Client: The target is a phosphoesterase from Erysipelotrichales.

Target sequence: MKIGIISDTHNVLRNDVLEELQTCDYILHAGDIMKEEILEKLKKTAPLIVVKGNNDYLMLNEEEYFTLAGYRFYMVHQIGEKKDVDFYIYGHSHRYECYIQNGVQYLNPGSCGRKRFSLPLTYIILILNPNGYEIIQKDVQ

Starting minibinder: SRRERRQEEAEEVIDVLQAAHNKAFAKLKRELKRKGVSKEGRKEILRAFQTAGVEIASLIRKAFQ

The two are predicted to dock like this:
């Protein structure tokens, strides 16, 4: 199973990112989408799970629990309390982060939208298999 | 729409902040190195500077909502 993980797009959906997402089985968006047009375009691209960011006005859930390919996920825009899951997905900081804490895989895809404050534009491709997973950091530009 | 125009106005203000950030970030990085701040210390300070930018931009966007 191939999953595209993006966040903090802030009214920008780049063509090269969109092309990669078209090959995904699921898209996860950790919040700050802002424009409804971007949300609708992502929904048309692949099955979408999305949470509300701090700058979103859209009617979205603030957090999501879900299972994909037998792995348990928690997604929220701003990192907070620990959760008993396999993957903890968040955003907000625009900074790519990938680390394991207490058996939980934490992932922040960074921002793939507007280049801001000397932070690189990034997103994640997550490959799920029955006996493991692969995390691929994608750099944009 | 009015909402879309407000969002663009917020980004225009953030563009001003971004221009100031670029100038200050480069100068800060250079001065920290020139004054002999350790690689680890420079990374921590520059990370804090980037984080502040993201947080200020978030507040600007809220102010235009």
């Amino acid at each position: 199973m191939k999953i595209g993980i993006i966040s903090d797009t802030h009214n920008v959906l780049r063509n090269d990112v969109l092309e990669e997402l078209q090959t995904c089985d699921y898209i996860l968006h950790a919040g700050d989408i802002m424009k409804e047009e971007i949300l609708e375009k992502l929904k048309k691209t692949a099955p979408l799970i999305v949470v509300k960011g701090n700058n979103d006005y859209l009617m979205l859930n603030e957090e999501e629990y879900f299972t994909l390919a037998g792995y348990r996920f928690y997604m929220v825009h701003q990192i907070g309390e620990k959760k008993d899951v396999d993957f903890y997905i968040y955003g907000h900081s625009h900074r790519y982060e990938c680390y394991i804490q207490n058996g939980v895989q934490y992932l922040n895809p960074g921002s793939c939208g507007r280049k801001r404050f000397s932070l690189p534009l990034t997103y994640i491709i997550l490959i799920l298999n029955p006996n493991g997973y692969e995390i691929i950091q994608k750099d944009v530009q | 729409s009015r909402r879309e125009r407000r969002q663009e106005e917020a980004e225009e203000v953030i563009d001003v902040l971004q221009a100031a950030h670029n100038k200050a970030f480069a100068k800060l990085k250079r001065e920290l190195k020139r004054k002999g701040v350790s690689k680890e210390g420079r990374k921590e300070i520059l990370r804090a500077f980037q984080t502040a930018g993201v947080e200020i931009a978030s507040l600007i966007r809220k102010a235009f909502q």

Consultant: Every structure and outcome here is a computer prediction, not a measurement.

Client: The first step is E11W+R47Y. Binder Glu11 forms salt bridges with target Arg114 and Arg116, and binder Arg47 lies against target Arg95. What happens?

Consultant: Predicted affinity falls sharply, and the model cannot place the binder reliably. Losing the acid that pairs with two arginines is a plausible cause, though either swap could contribute.

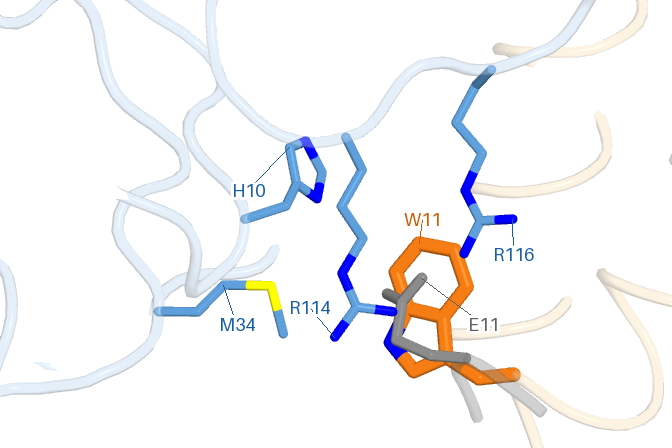
E11W near target Arg114 and Arg116, with the old side chain gray, the new one orange and target residues blue. These views use one predicted model apiece and draw its polar contacts as dashes; only those that persist from model to model count as bonds in the text.

Client: And R47V+E55D+R61K? Arg47 meets target Arg95, Glu55 hydrogen-bonds to target His92, and Arg61 rests on target His10, Met34 and Asn55.

Consultant: This design is less likely to bind, by the model, and its placement is uncertain. All three side chains shorten, so they may no longer reach their partners.

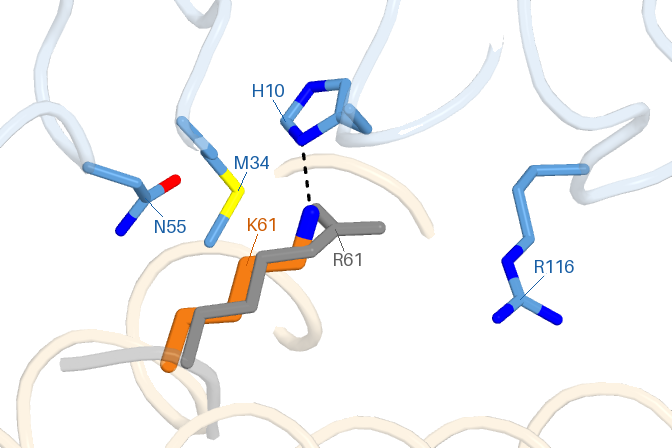
R61K with target His10, Met34 and Asn55.

Client: What about E4D+I14A+L17T? Glu4 sits near target Glu37, while Ile14 and Leu17 touch target Arg116 and Phe117, respectively.

Consultant: There is a steep fall in predicted affinity, again without a dependable pose. Trimming two hydrophobic side chains probably deprives that target loop of a surface to rest on.

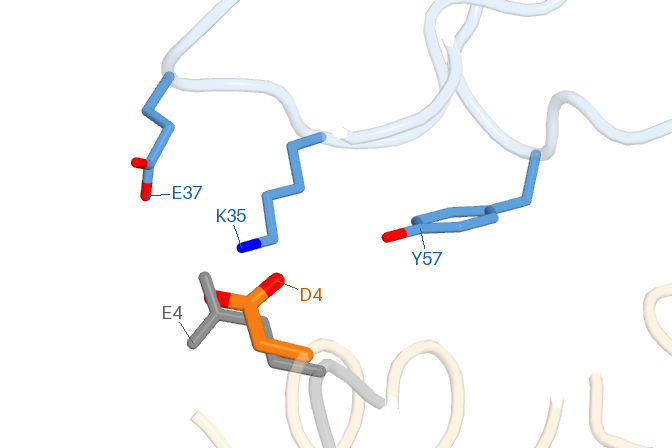
E4D with target Lys35, Glu37 and Tyr57.

Client: Next is N22R+E40K, one swap in each binder helix. Neither old residue touches the target consistently.

Consultant: Predicted affinity rises, making this the running best. Neither new residue finds a lasting partner, and a few contacts elsewhere disappear, so the contacts don't explain the gain.

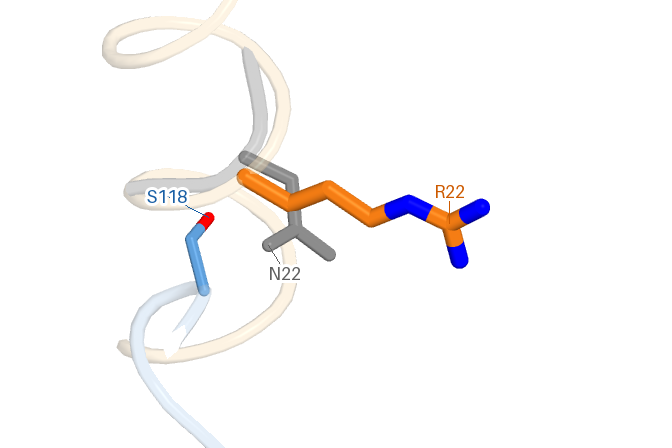
N22R with target Ser118.

Client: On that design, Q18D+R22N+E31A? Gln18 touches target Arg116 and hydrogen-bonds to the backbone of target Phe117. Binder Arg22 and Glu31 have no regular partners.

Consultant: By the model, this is far more likely to bind, and it becomes the running best. Asp18 keeps the glutamine's contacts, and the restored Asn22 hydrogen-bonds to target Ser118. A short acid may suit this arginine-rich loop, but no single swap can take the credit.

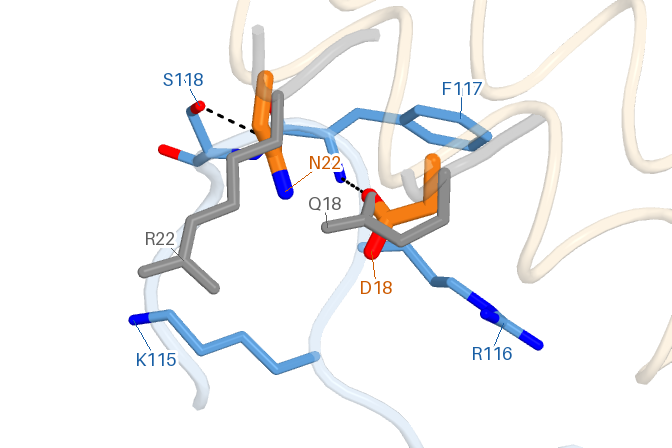
Q18D+R22N with target Arg116, Phe117 and Ser118.

Client: How does I14D+S58Y fare? Ile14 leans on target Arg116, and Ser58, in the second helix, hydrogen-bonds to target Asn54 and Asn55.

Consultant: Predicted affinity drops steeply. Yet Asp14 forms salt bridges with target Arg114 and Arg116, and Tyr58 hydrogen-bonds to target Asp8, Asp32 and His77. Burying polar groups and giving up hydrophobic packing may cost more than these bonds return.

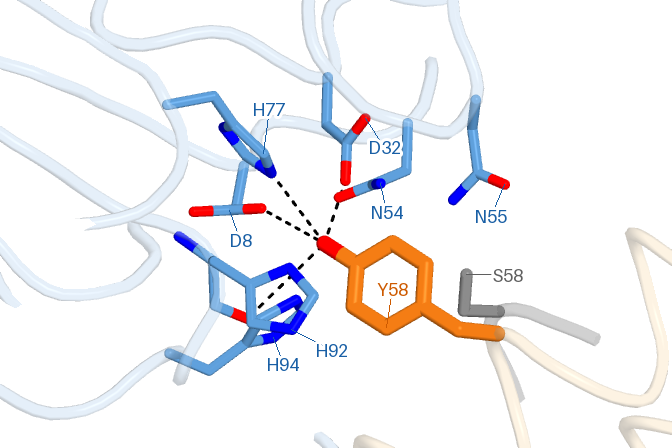
S58Y with target Asp8, Asp32, Asn54, Asn55 and His77.

Client: And R3K+V54L? Arg3 touches target Tyr57, while Val54 sits against target Ser93, His94 and Phe117.

Consultant: Binding becomes less likely in the model. Both keep their partners and Leu54 adds target Leu119, but hydrogen bonds to target His92 and Asn55 disappear. The larger leucine may nudge the second helix out of position.

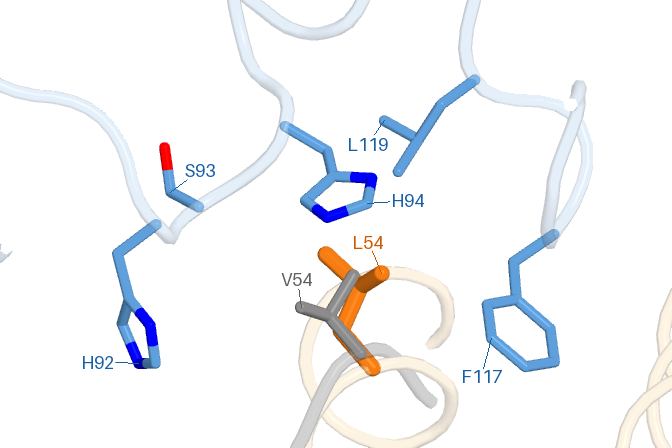
V54L with target Ser93, His94, Phe117 and Leu119.

Client: What of Q50W+E55T? Gln50 hydrogen-bonds to target Arg95 and the backbone of target Phe117 and Ser118. Glu55 bonds to target His92.

Consultant: Predicted affinity falls a long way. Trp50 lies against target Arg95 and Leu119 but keeps only the Phe117 hydrogen bond, and Thr55 loses steady contact. A bulky ring and a short side chain seem poor substitutes in this polar network.

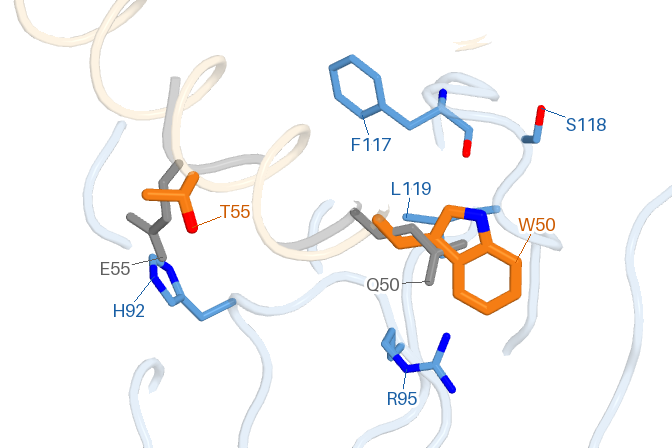
Q50W+E55T with target His92, Arg95, Phe117 and Ser118.

Client: Then E4L+R34K, at two first-helix positions without steady target contacts?

Consultant: Predicted affinity is essentially unchanged, so the running best stays. Leu4 now touches target Lys35, while Lys34 has no partner. That added contact apparently matters little.

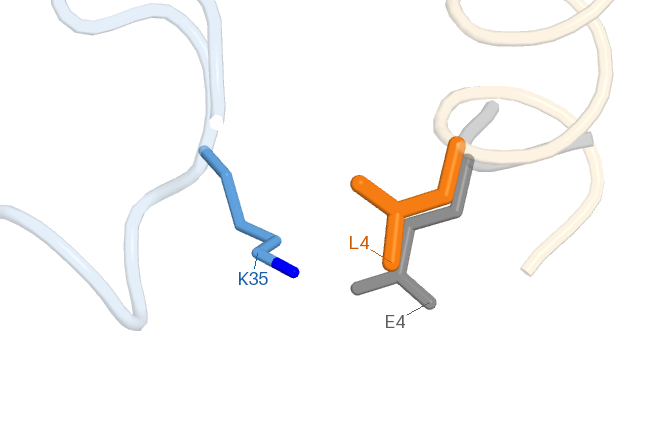
E4L with target Lys35.

Client: Now Q7E+D18E+V54M. Gln7 meets target Asn11 and Met34, Asp18 meets target Arg116 and Phe117, and Val54 meets target Ser93, His94 and Phe117.

Consultant: The model finds this much less likely to bind. Glu7 adds a hydrogen bond to target Tyr57, Glu18 gains a salt bridge to target Arg116, and Met54 leaves target Ser93. Binder Asn22 and Phe25 both lose target Ser118, suggesting that the loop sits differently.

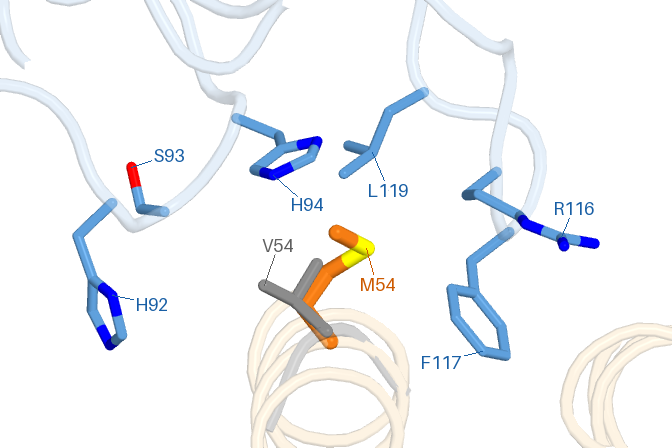
V54M with target Ser93, His94, Arg116 and Phe117.

Client: What if the step is just Q7E+D18E, starting from those same contacts and leaving binder Val54 alone?

Consultant: Predicted affinity still falls sharply, so the drop doesn't require the methionine. Both glutamates make the same new bonds, and the same contacts with target Ser118 vanish. Extra length at binder position 18 may displace the loop, though Q7E could also be responsible.

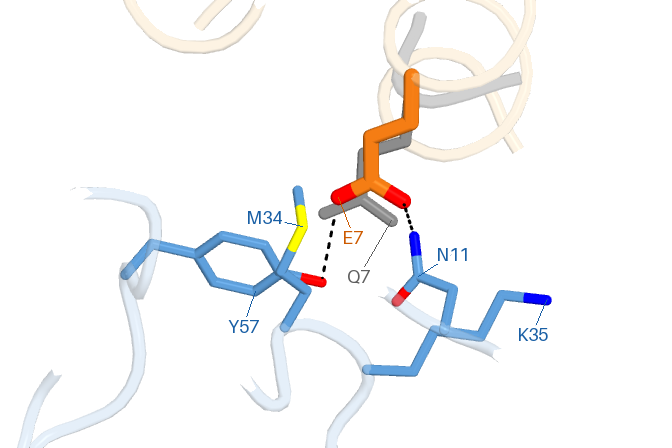
Q7E with target Asn11, Met34 and Tyr57.

Client: And D18S+Q50V? Both old residues hydrogen-bond to target Phe117's backbone. Asp18 also touches target Arg116, and Gln50 bonds to target Arg95 and Ser118.

Consultant: A large fall in predicted affinity follows. Ser18 keeps its backbone bond but loses Arg116, while Val50 only touches target Leu119. Valine's side chain cannot hydrogen-bond, which probably accounts for part of the loss.

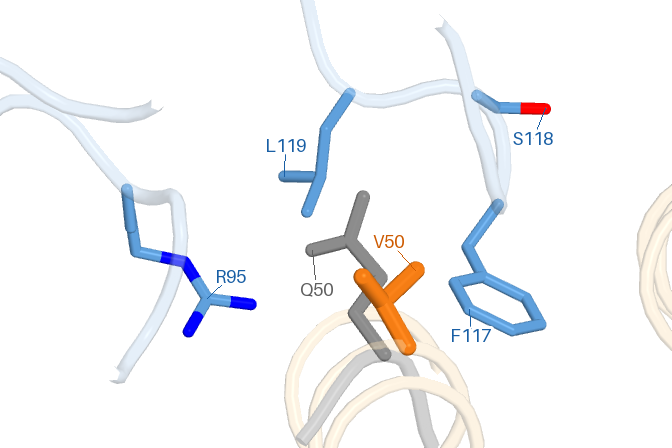
Q50V with target Arg95, Phe117, Ser118 and Leu119.

Client: Next comes N22R+E44R. Asn22 hydrogen-bonds to target Ser118, and binder Glu44 has no consistent partner.

Consultant: This is more likely to bind, by the model, and is carried forward as the running best. Arg22 only grazes Ser118 and Arg44 makes no steady contact, though binder Ile14 gains target Phe117 and binder Arg61 regains target Met34. Other contacts are lost, leaving the cause unclear.

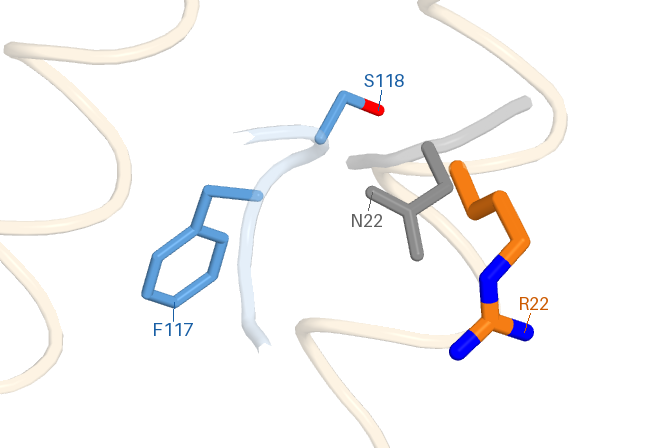
N22R with target Phe117 and Ser118.

Client: From there, E11Q+F25Y? Glu11 pairs with target Arg114 and Arg116, and Phe25 rests on target Ser118.

Consultant: Predicted affinity plunges. Gln11 scarcely reaches either arginine, while Tyr25 keeps its contact. Glutamine is about glutamate's size but neutral, so lost charge is the likely problem, although the tyrosine may contribute.

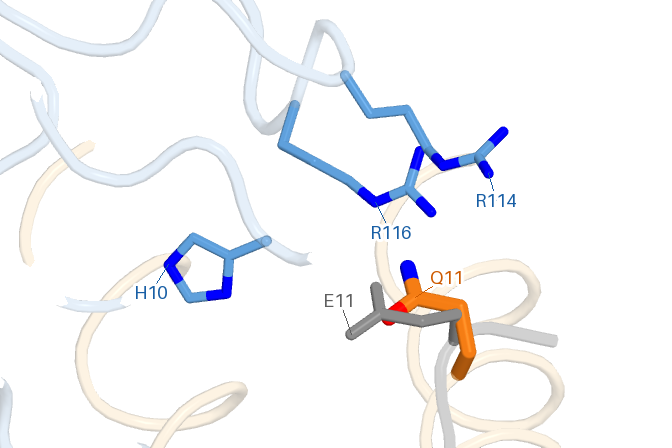
E11Q with target Arg114 and Arg116.

Client: How about I14V+F25Y? Ile14 now touches target Arg116 and Phe117, with Phe25 on target Ser118.

Consultant: Predicted affinity falls. Tyr25 keeps Ser118, but Val14 loses Phe117, and binder Glu11 loses some contact with the target arginines. Valine may be a carbon too short, though its effect isn't isolated.

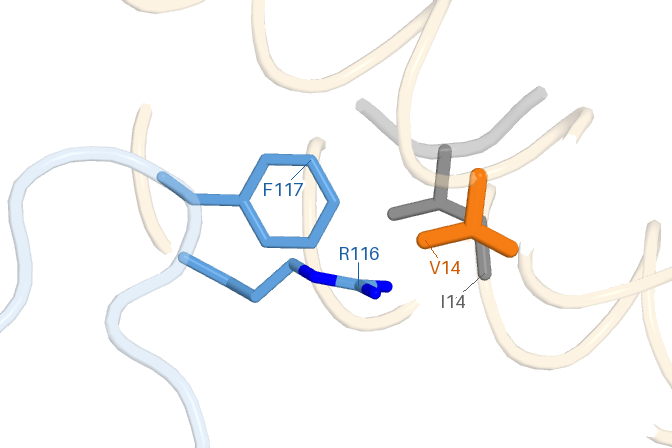
I14V with target Arg116 and Phe117.

Client: And I14L+L17Y+Q50M? Ile14 touches target Arg116 and, like Leu17, target Phe117. Gln50 hydrogen-bonds to target Arg95 and Ser118.

Consultant: Binding is far less likely, the model says. Leu14 merely brushes Arg116, Tyr17 stays on Phe117, and Met50 lies against target Phe117 and Leu119 without hydrogen bonds. Both the altered branching at 14 and the lost polarity at 50 could matter.

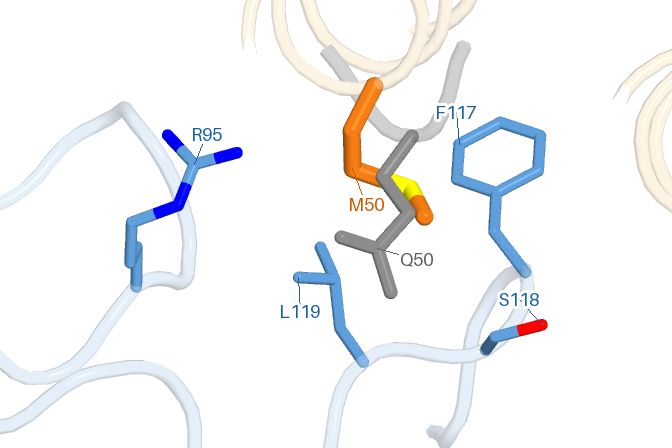
Q50M with target Arg95, Phe117 and Leu119.

Client: What does F25Y+V54M do? Phe25 contacts target Ser118, and Val54 contacts target Ser93 and His94.

Consultant: It lowers predicted affinity. Tyr25 holds its contact, while Met54 trades Ser93 for target Phe117 and Leu119. Binder Glu55 and Ser58 lose hydrogen bonds, as they do with leucine at 54, again suggesting crowding.

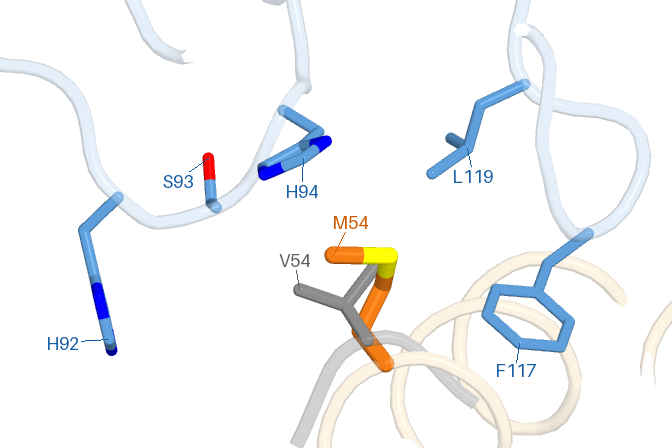
V54M with target Ser93, His94, Phe117 and Leu119.

Client: Then D18E+R61Y? Asp18 meets target Arg116 and Phe117. Arg61 contacts target His10, Met34 and Asn55, close to the similarly charged Arg116.

Consultant: Predicted affinity falls heavily, even though Tyr61 keeps those partners and hydrogen-bonds to Arg116. Glu18 lies against Phe117, which binder Ile14 no longer touches. Glutamate may again be too long, but the tyrosine could share the blame.

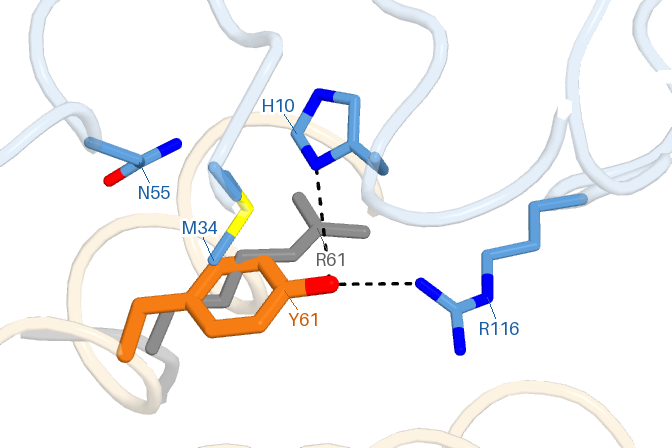
R61Y with target His10, Met34, Asn55 and Arg116.

Client: And R3M+I14V? Arg3 lies against target Tyr57, and Ile14 against target Arg116 and Phe117.

Consultant: The design is less likely to bind, by the model. Met3 keeps Tyr57, but Val14 again loses Phe117, and binder Glu11 loses its salt bridge to target Arg114. Isoleucine's extra carbon may help seat this loop.

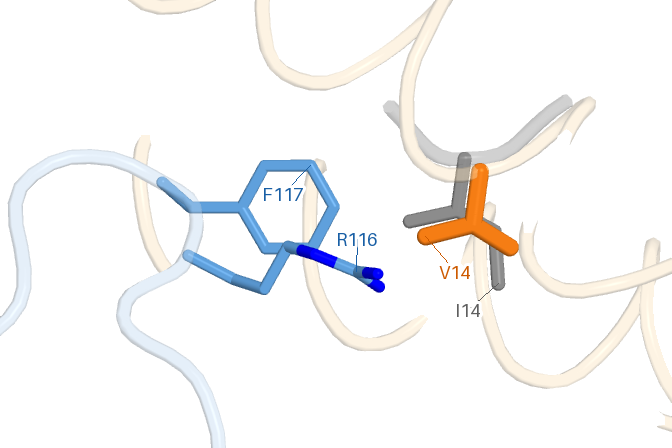
I14V beside target Arg116 and Phe117.

Client: Which design comes out best overall?

Consultant: The one from the N22R+E44R step, which carries Q18D+N22R+E31A+E40K+E44R relative to the start. Its predicted affinity is far higher than the starting design's, and its interface is modelled with confidence.

Final sequence: SRRERRQEEAEEVIDVLDAAHRKAFAKLKRALKRKGVSKKGRKRILRAFQTAGVEIASLIRKAFQ

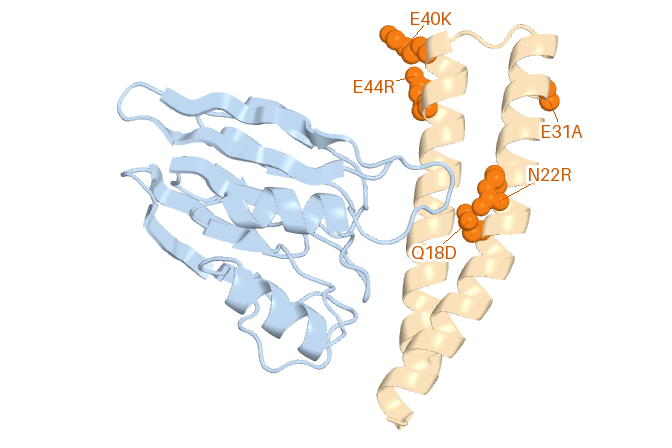
The final complex, with the target pale blue, the binder pale orange and side chains that differ from the start as orange spheres.

Client: So what does this target want from a binder?

Consultant: The swaps come in groups, so preferences at single positions are inferences. On the binder's first helix, the predictions favor acids at 11, 15 and 18 facing the target loop that carries Arg114 and Arg116, with the short aspartate at 18. Hydrophobic Ile14 and Leu17, along with His21, cradle target Phe117, and Phe25 rests on target Ser118.

On the second helix, they favor polar Gln50 for target Arg95 and Ser118, compact Val54 against target Ser93 and His94, Glu55 reaching target His92, small Ser58 beside target Asn54, and long Arg61 across target His10, Met34 and Asn55. Every predicted gain also replaces a binder glutamate outside the interface, for reasons the contacts don't reveal.

The predictions argue against removing the charge at 11, reshaping 14, lengthening the acid at 18, making 50 hydrophobic, or enlarging 54 and 58. They favor preserving the existing fit over adding contacts that disturb it.